# Tuning a helical minibinder against ribonuclease 3

An arginine stands out from the helical surface of this clostridial ribonuclease 3, a positive charge beside a stretch of largely nonpolar side chains. An 84-residue minibinder lays two helices across that surface. All structures and binding outcomes here are computational estimates, and none has been measured.

Target sequence: MTDAHARLVPLMDALGWRFKREALLALALTHPSAASGAEDNQRLEFLGDAVLQLCVSRALFARHPQMQEGQLTQLRAALVREESLACAARAFGVGAFLRLDHGEELSGGRDKPSVLADAMEAVLAAVYLDGGLEAAAAVCDRAFGDYEPRTATANYKSLLQEREQARGHSTPVYRVIGEEGPPHARAFEAEVSVDGRVLGTGRGPSKKQAEQAAARQALGENR

Starting binder: MTIEELKARVAELESQLRGLYAEMEVLVADYAEVVESDDPEGNAARYAELQARQKALNFDFDQVFDAYERTKRELRRAERRAAQ

Computed backbone of the complex, before any changes:
């Protein structure tokens, strides 16, 4: 097992796919700024967009038969939009594995929605090339969960648990520490801790969403 | 439209969606072939063609999908009225 392979295992685990051709994942993570005339992730992006459209279209057809007119078209567009793909990439932790040049690094490229979204598509393409359509569909299912109309995020709580397990730490514990607002517009605050140490907090309109926000904060480098 | 006519229309739209899935799978395979090709200059025109096909397929899928969902809703309404 090469050093490059060992470094990518946490991302493979987050995606739920162990690559046979690890060079495909490495290519997907290579931003044009870092290519220096060599191959970068751009050509994988085109394939990834096509794979994404097919997988999402198939999933929505299978999962959402009881929606208002036009709502499925709007949901499909929202799921494949840059903002949604960047969210998915952040949830998988893709940013930490990107290869960028110094200029792109200094300008915050690891967190730019466009950079993350392009990488997410490229990663999906790499999964498709390595494992086929069903492997890519499984990654999409992880990325989007139940394909809800308002959000298309991976499960941040699951990603945090995997990170802490890899570090030899206990399973994260969540606690609702605040609730405010009128009954029809409640806001919740949740805290996540591991081994008695607070890793993050988050807020949301439900306890579940506040816990996901706390997990998301904990996964961020600044926290 | 009668319940039987609505059922027939739903079945036809479903068949069209399955055909569009098959075309999308072919498109994805064609993209994969170009991506793994060792001819980047020759591939530029190929990518443009594939992107145009993709845009057309995505548009067709959206149109048929909306019609499918609309017709299924009409069928459910008709079935409820007949049961009353």
């Amino acid at each position: 097992m090469t050093d490059a392979h060992a470094r990518l295992v946490p991302l493979m685990d987050a995606l739920g796919w162990r690559f046979k051709r690890e060079a495909l994942l490495a290519l997907a993570l290579t931003h044009p700024s870092a290519a220096s005339g060599a191959e970068d992730n751009q050509r994988l992006e085109f394939l990834g967009d096509a794979v994404l459209q097919l997988c999402v279209s198939r999933a929505l057809f299978a999962r959402h038969p009881q929606m208002q007119e036009g709502q499925l078209t709007q949901l499909r567009a929202a799921l494949v939009r840059e903002e949604s793909l960047a969210c998915a990439a952040r949830a998988f932790g893709v940013g930490a594995f990107l290869r960028l040049d110094h200029g792109e690094e200094l300008s915050g490229g690891r967190d730019k929605p466009s950079v993350l979204a392009d990488a997410m598509e490229a990663v999906l393409a790499a999964v498709y090339l390595d494992g086929g359509l069903e492997a890519a569909a499984a990654v999409c299912d992880r990325a989007f969960g139940d394909y809800e109309p308002r959000t298309a995020t991976a499960n941040y709580k699951s990603l945090l648990q995997e990170r802490e397990q890899a570090r030899g730490h206990s399973t994260p514990v969540y606690r609702v520490i605040g609730e405010e607002g009128p009954p029809h517009a409640r806001a919740f605050e949740a805290e996540v801790s591991v081994d008695g140490r607070v890793l993050g907090t988050g807020r949301g309109p439900s306890k579940k969403q506040a816990e996901q926000a706390a997990a998301r904060q904990a996964l961020g480098e600044n926290r | 439209m009668t319940i039987e006519e609505l059922k027939a229309r739903v079945a036809e739209l479903e068949s069209q969606l399955r055909g569009l899935y098959a075309e999308m799978e072919v498109l994805v395979a064609d993209y994969a072939e170009v991506v793994e090709s060792d001819d980047p200059e020759g591939n530029a025109a190929r990518y443009a063609e594939l992107q145009a096909r993709q845009k057309a397929l995505n548009f067709d899928f959206d149109q048929v999908f909306d019609a499918y969902e609309r017709t299924k809703r009409e069928l459910r309404r008709a079935e409820r009225r007949a049961a009353q």

Each step makes one or two swaps in the template, the best design so far, and is compared with it. Target residues are always marked as such; all others belong to the binder.

Step 1. Methionine 24 to glutamate is paired with glutamate 69 to proline. Met24 rests on target Leu54, and Glu69 on target Leu72. Predicted affinity decreases, so the template stays. Glu24 still meets that Leu54, while Pro69 shifts to target Gln68 and Glu69. A charge against a leucine or a proline within a helix could each be costly.

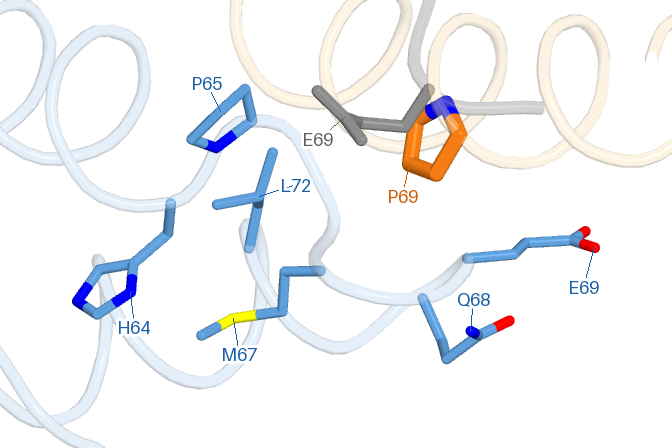
Glutamate 69 to proline near target Gln68, Glu69 and Leu72, with the old side chain gray, the new one orange and target residues blue. Only one of the repeated predictions is pictured each time, with dashes for its possible hydrogen bonds; the text counts only contacts that most of the models share.

Step 2. Aspartate 62 to asparagine alters a residue that touches target Thr73 and forms a salt bridge with target Arg76. Predicted affinity holds steady, and the swap is not kept. Asn62 retains both partners, now hydrogen bonding to the arginine. A neutral acceptor apparently suffices.

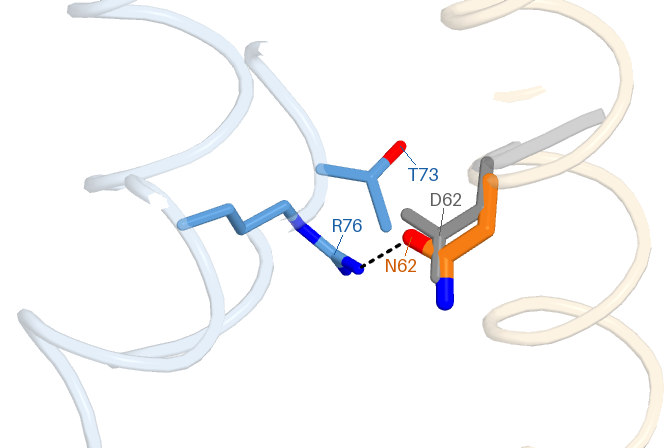
Aspartate 62 to asparagine beside target Thr73 and Arg76.

Step 3. Tyrosine 31 to proline replaces a ring lying against target Phe46, Leu47 and Ala50. The variant comes out far behind in the prediction and is dropped. The model cannot place it reliably on the target. Proline probably both empties a nonpolar contact and disturbs the first helix.

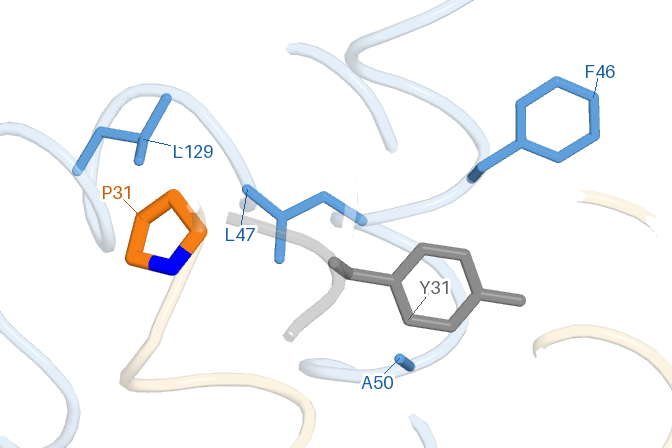
Tyrosine 31 to proline, overlaid on the template's pose, with target Phe46, Leu47 and Ala50.

Step 4. Glutamine 54 to glutamate accompanies asparagine 58 to aspartate. Gln54 hydrogen bonds to target Asp49 and touches target Ala50; Asn58 hydrogen bonds to target Arg76 and touches target Gln53. The pair is expected to reduce affinity sharply and is discarded. No dependable complex emerges. Repulsion between Glu54 and target Asp49 is plausible, though neither swap is tested alone.

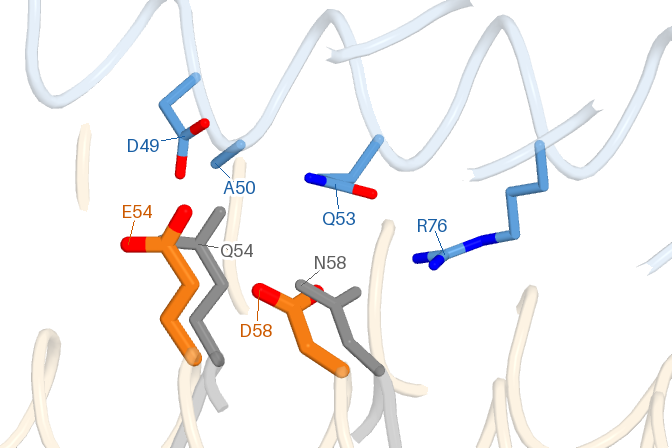
Glutamine 54 to glutamate and asparagine 58 to aspartate, with target Asp49, Ala50, Gln53 and Arg76.

Step 5. Glutamate 36 to phenylalanine changes a residue that pairs with target Arg21 and leans on target Leu129. Predicted affinity decreases steeply, and Glu36 stays. The ring reaches target Leu24 and Leu129, but the salt bridge is gone. The added nonpolar contact seems a poor substitute for the charge pair.

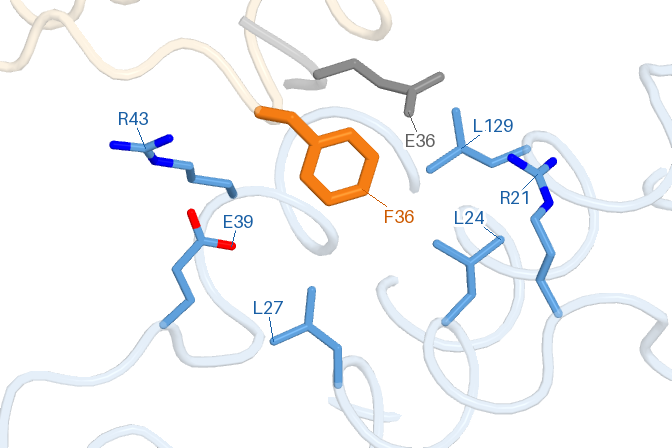
Glutamate 36 to phenylalanine among target Arg21, Leu24 and Leu129.

Step 6. Tyrosine 68 to valine joins glutamate 69 to phenylalanine. The old residues touch target Phe61 and Leu72, respectively. The variant comes out level in the prediction and is set aside. Val68 keeps its partner, and Phe69 spreads over target Phe61, His64, Pro65 and Met67. Meanwhile Tyr21 loses some packing, so gains and losses may cancel.

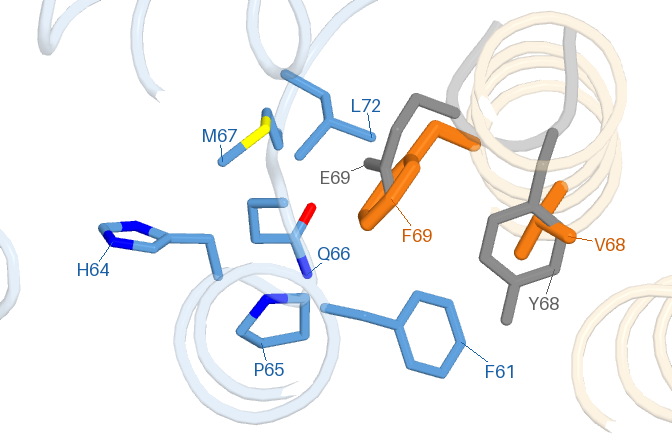
Tyrosine 68 to valine and glutamate 69 to phenylalanine, near target Phe61, His64, Pro65 and Met67.

Step 7. Arginine 70 to asparagine replaces the salt-bridge partner of target Glu69. No real change in affinity is expected, and the template stands. Asn70 still touches the glutamate. This charge pair probably adds little, perhaps because water competes for it at the edge of the site.

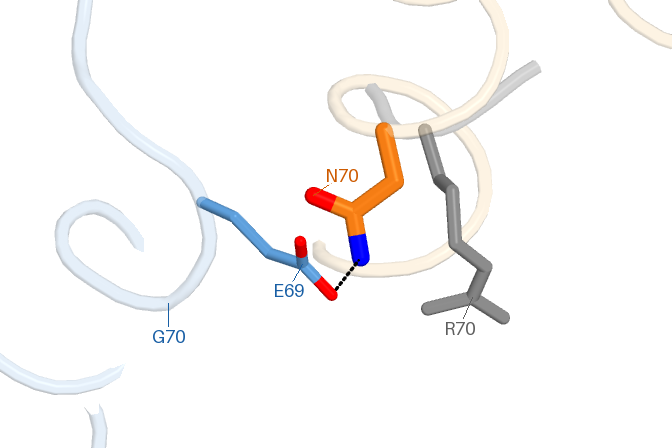
Arginine 70 to asparagine beside target Glu69 and Gly70.

Step 8. Valine 28 to isoleucine enlarges a side chain nestled against target Ala50, Val51 and Tyr128. Predicted affinity is about the same, so valine remains. Ile28 keeps those contacts and adds target Leu54. The patch appears to accept an extra carbon without rewarding it.

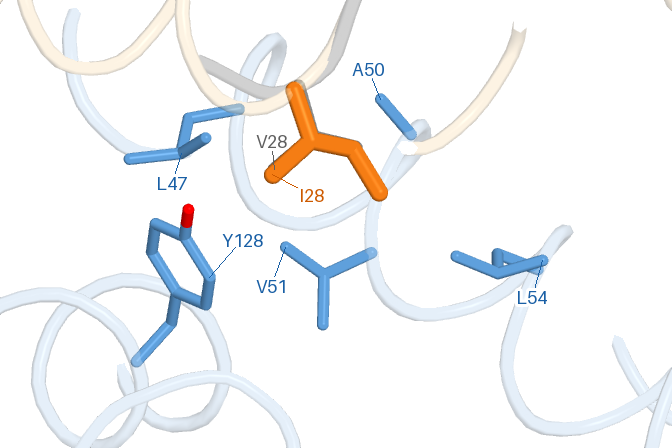
Valine 28 to isoleucine among target Ala50, Val51, Leu54 and Tyr128.

Step 9. Tyrosine 21 to threonine comes with glutamate 25 to valine. Tyr21 lies against target Ser57, Arg58 and Phe61 and hydrogen bonds to the serine's backbone; Glu25 touches target Leu133. The prediction shows a tie, and neither swap is kept. Thr21 only grazes target Leu54 and Arg58, and Val25 only grazes target Leu54 and Leu133. The contacts do not explain why so much lost packing costs so little.

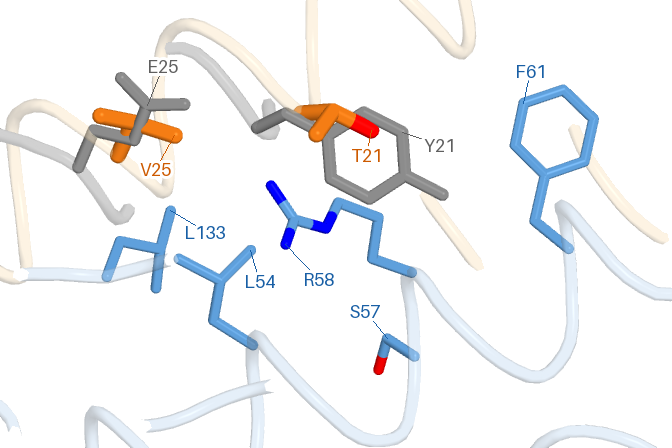
Tyrosine 21 to threonine and glutamate 25 to valine, with target Leu54, Ser57, Arg58, Phe61 and Leu133.

Step 10. Valine 28 to serine is combined with aspartate 62 to threonine. Val28 sits on target Ala50, Val51 and Tyr128, and Asp62 meets target Thr73 and Arg76. This design falls far behind in the prediction and is abandoned. Its position on the target is uncertain. Serine may suit the nonpolar patch poorly, and threonine may miss the arginine, but their effects cannot be separated.

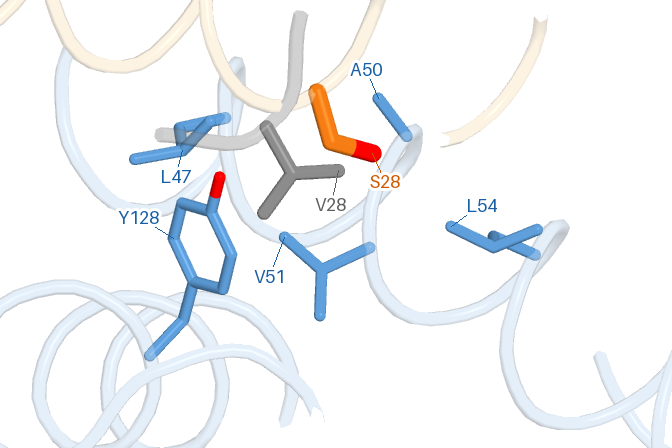
Valine 28 to serine near target Ala50, Val51 and Tyr128.

Step 11. Asparagine 58 to lysine alters a residue that touches target Gln53 and hydrogen bonds to target Arg76. The swap is expected to reduce affinity and is not adopted. Lys58 loses both interactions and brings its positive charge close to the arginine, making repulsion a likely cause.

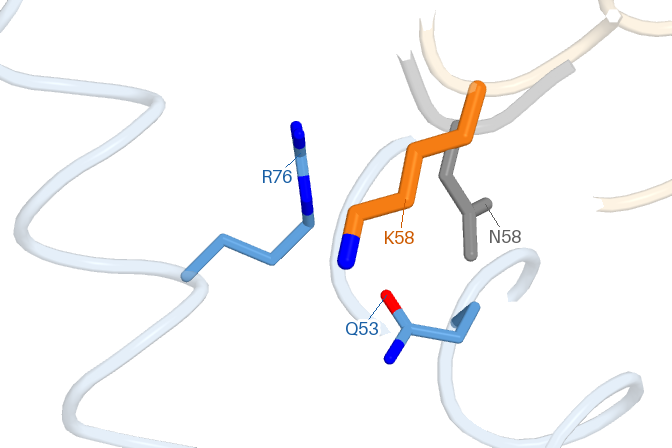
Asparagine 58 to lysine beside target Gln53 and Arg76.

Step 12. Valine 28 to leucine is paired with arginine 73 to methionine. Val28 contacts target Ala50, Val51 and Tyr128; Arg73 touches target Gln68 and Glu69 and hydrogen bonds to the backbone of target Met67. Predicted affinity decreases, leaving the template in place. Leu28 adds target Leu54, while Met73 retains only target Glu69. Either the lost hydrogen bond or leucine's different shape could be responsible.

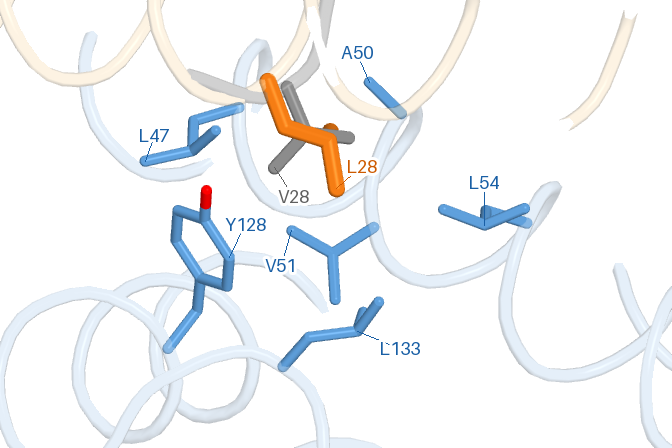
Valine 28 to leucine among target Ala50, Val51, Leu54 and Tyr128.

Step 13. Glutamate 25 to isoleucine changes the residue resting on target Leu133. The variant comes out well behind in the prediction and is rejected. The binder docks differently, with Ile25 against target Phe46. Since the similar valine was tolerated alongside Thr21 in step 9, losing the charge is not a sufficient explanation, and the cause remains unclear.

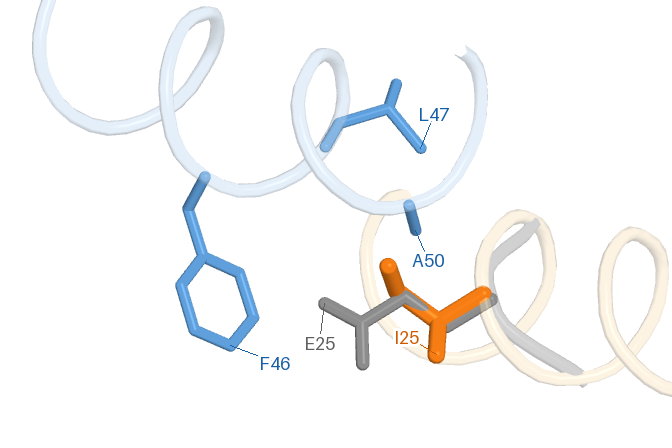
Glutamate 25 to isoleucine, with the template overlaid on the variant's pose, near target Phe46, Leu47 and Ala50.

Step 14. Aspartate 62 to lysine reverses the charge that faces target Thr73 and Arg76. Predicted affinity decreases, and Asp62 stays. Lys62 touches the threonine but no longer engages the arginine. Together with step 2, this suggests that the position needs to accept a hydrogen bond, which lysine's side chain cannot do.

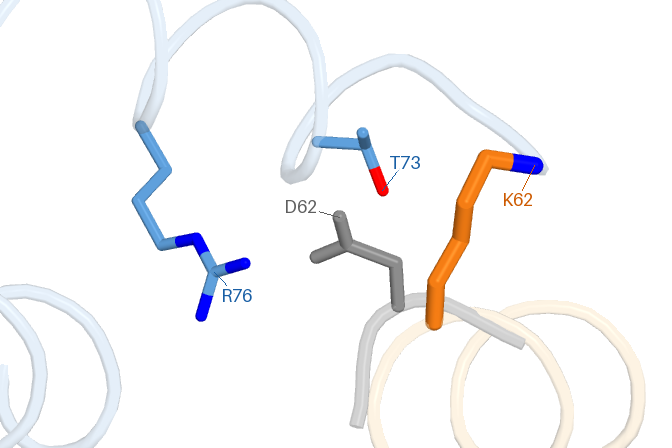
Aspartate 62 to lysine beside target Thr73 and Arg76.

Step 15. Phenylalanine 61 to isoleucine accompanies glutamate 69 to aspartate. The binder's Phe61 lies on target Ser57 and Arg76, and its Glu69 on target Leu72. Predicted affinity increases, and this design becomes the template. Ile61 only brushes the ring's former partners, while Asp69 adds a hydrogen bond to the backbone of target Leu72. Elsewhere, Glu25 gains a salt bridge with target Arg58, and Arg70 loses its own. The shorter side chains may let the binder settle more closely, though neither can be credited alone.

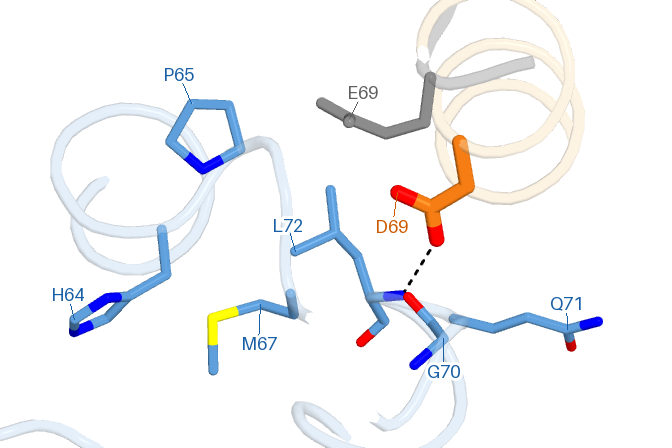
Glutamate 69 to aspartate near target Gly70, Gln71 and Leu72.

Step 16. Tyrosine 21 to phenylalanine removes a hydroxyl. Tyr21 now touches target Leu54, Ser57, Arg58 and Phe61, still hydrogen bonding to the serine's backbone. The variant comes out ahead in the prediction and takes over as the template. Phe21 keeps all four neighbors without the hydrogen bond. That bond perhaps never repaid the cost of stripping water from the hydroxyl.

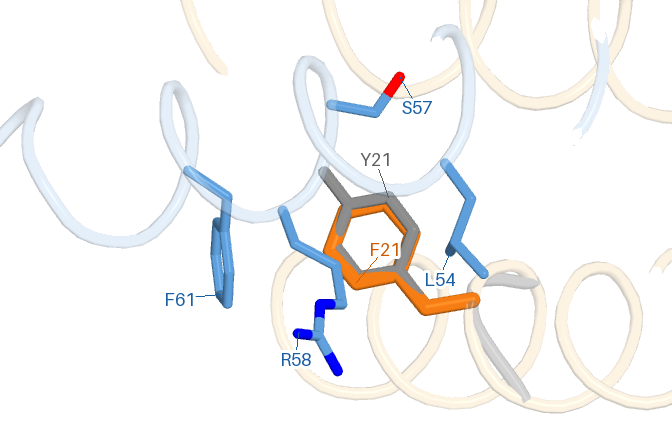
Tyrosine 21 to phenylalanine, with the preceding template overlaid on the variant's pose, among target Leu54, Ser57, Arg58 and Phe61.

Step 17. Methionine 24 to tyrosine replaces a flexible side chain lying on target Gln53 and Leu54. Affinity is expected to stay about the same, so Met24 remains. Tyr24 keeps both contacts and adds target Ala50. There seems to be room for a ring, but little to gain from one.

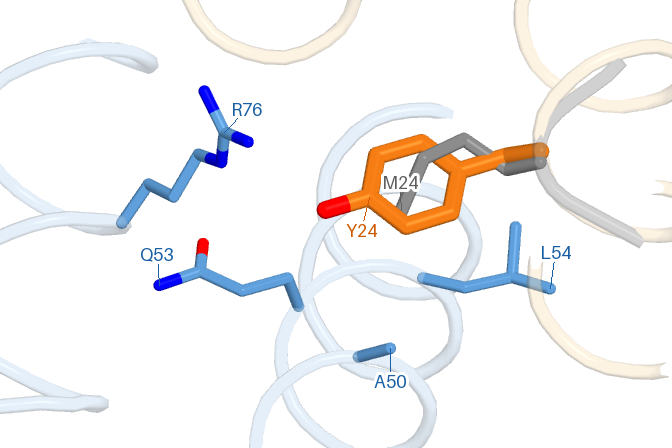
Methionine 24 to tyrosine beside target Ala50, Gln53 and Leu54.

Step 18. Alanine 32 to glutamate lengthens a residue touching target Leu47 and Tyr128. Predicted affinity is essentially unchanged, and the swap is left out. Glu32 hydrogen bonds to target Tyr128 and reaches target Leu129 but leaves target Leu47. The new bond may merely offset the lost nonpolar contact.

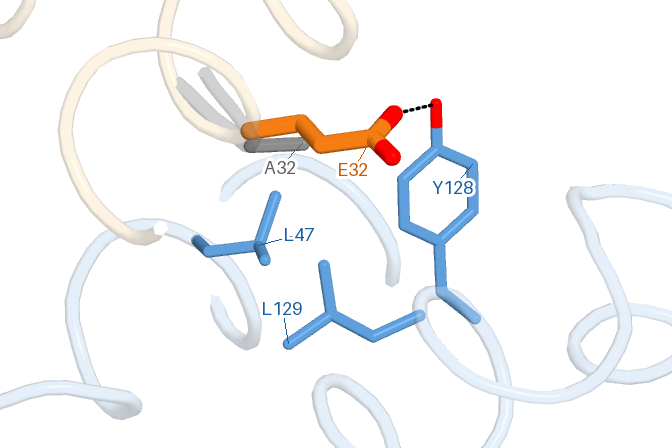
Alanine 32 to glutamate among target Leu47, Tyr128 and Leu129.

The best design is the template from step 16, carrying Phe21, Ile61 and Asp69. It comes out far ahead of the starting binder in the prediction, with a confidently modelled interface.

Final binder: MTIEELKARVAELESQLRGLFAEMEVLVADYAEVVESDDPEGNAARYAELQARQKALNFDIDQVFDAYDRTKRELRRAERRAAQ

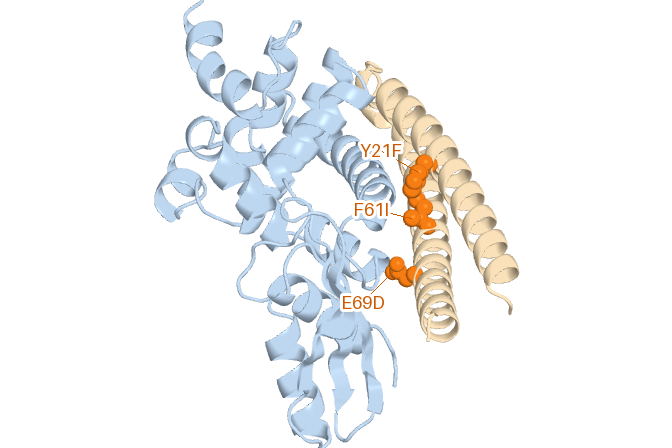
The final complex, with the target pale blue, the binder pale orange and the side chains that differ from the start as orange spheres.

On the first helix, the predictions favor nonpolar packing: Tyr31 over target Phe46 and Leu47, valine or isoleucine at 28 against target Ala50, Val51 and Tyr128, and phenylalanine over tyrosine at 21. They also favor keeping Glu36 opposite target Arg21, and Glu25, which ends up paired with target Arg58.

On the second helix, they favor Gln54 beside target Asp49 and hydrogen-bond acceptors facing target Arg76, with asparagine at 58 and aspartate or asparagine at 62. Ile61 and Asp69 are favored as a pair. They argue against lysine near target Arg76, proline within the contacting helices, isoleucine at 25, and acids at both 54 and 58. Extra contacts alone, as at 24, 28 and 32, bring no predicted gain.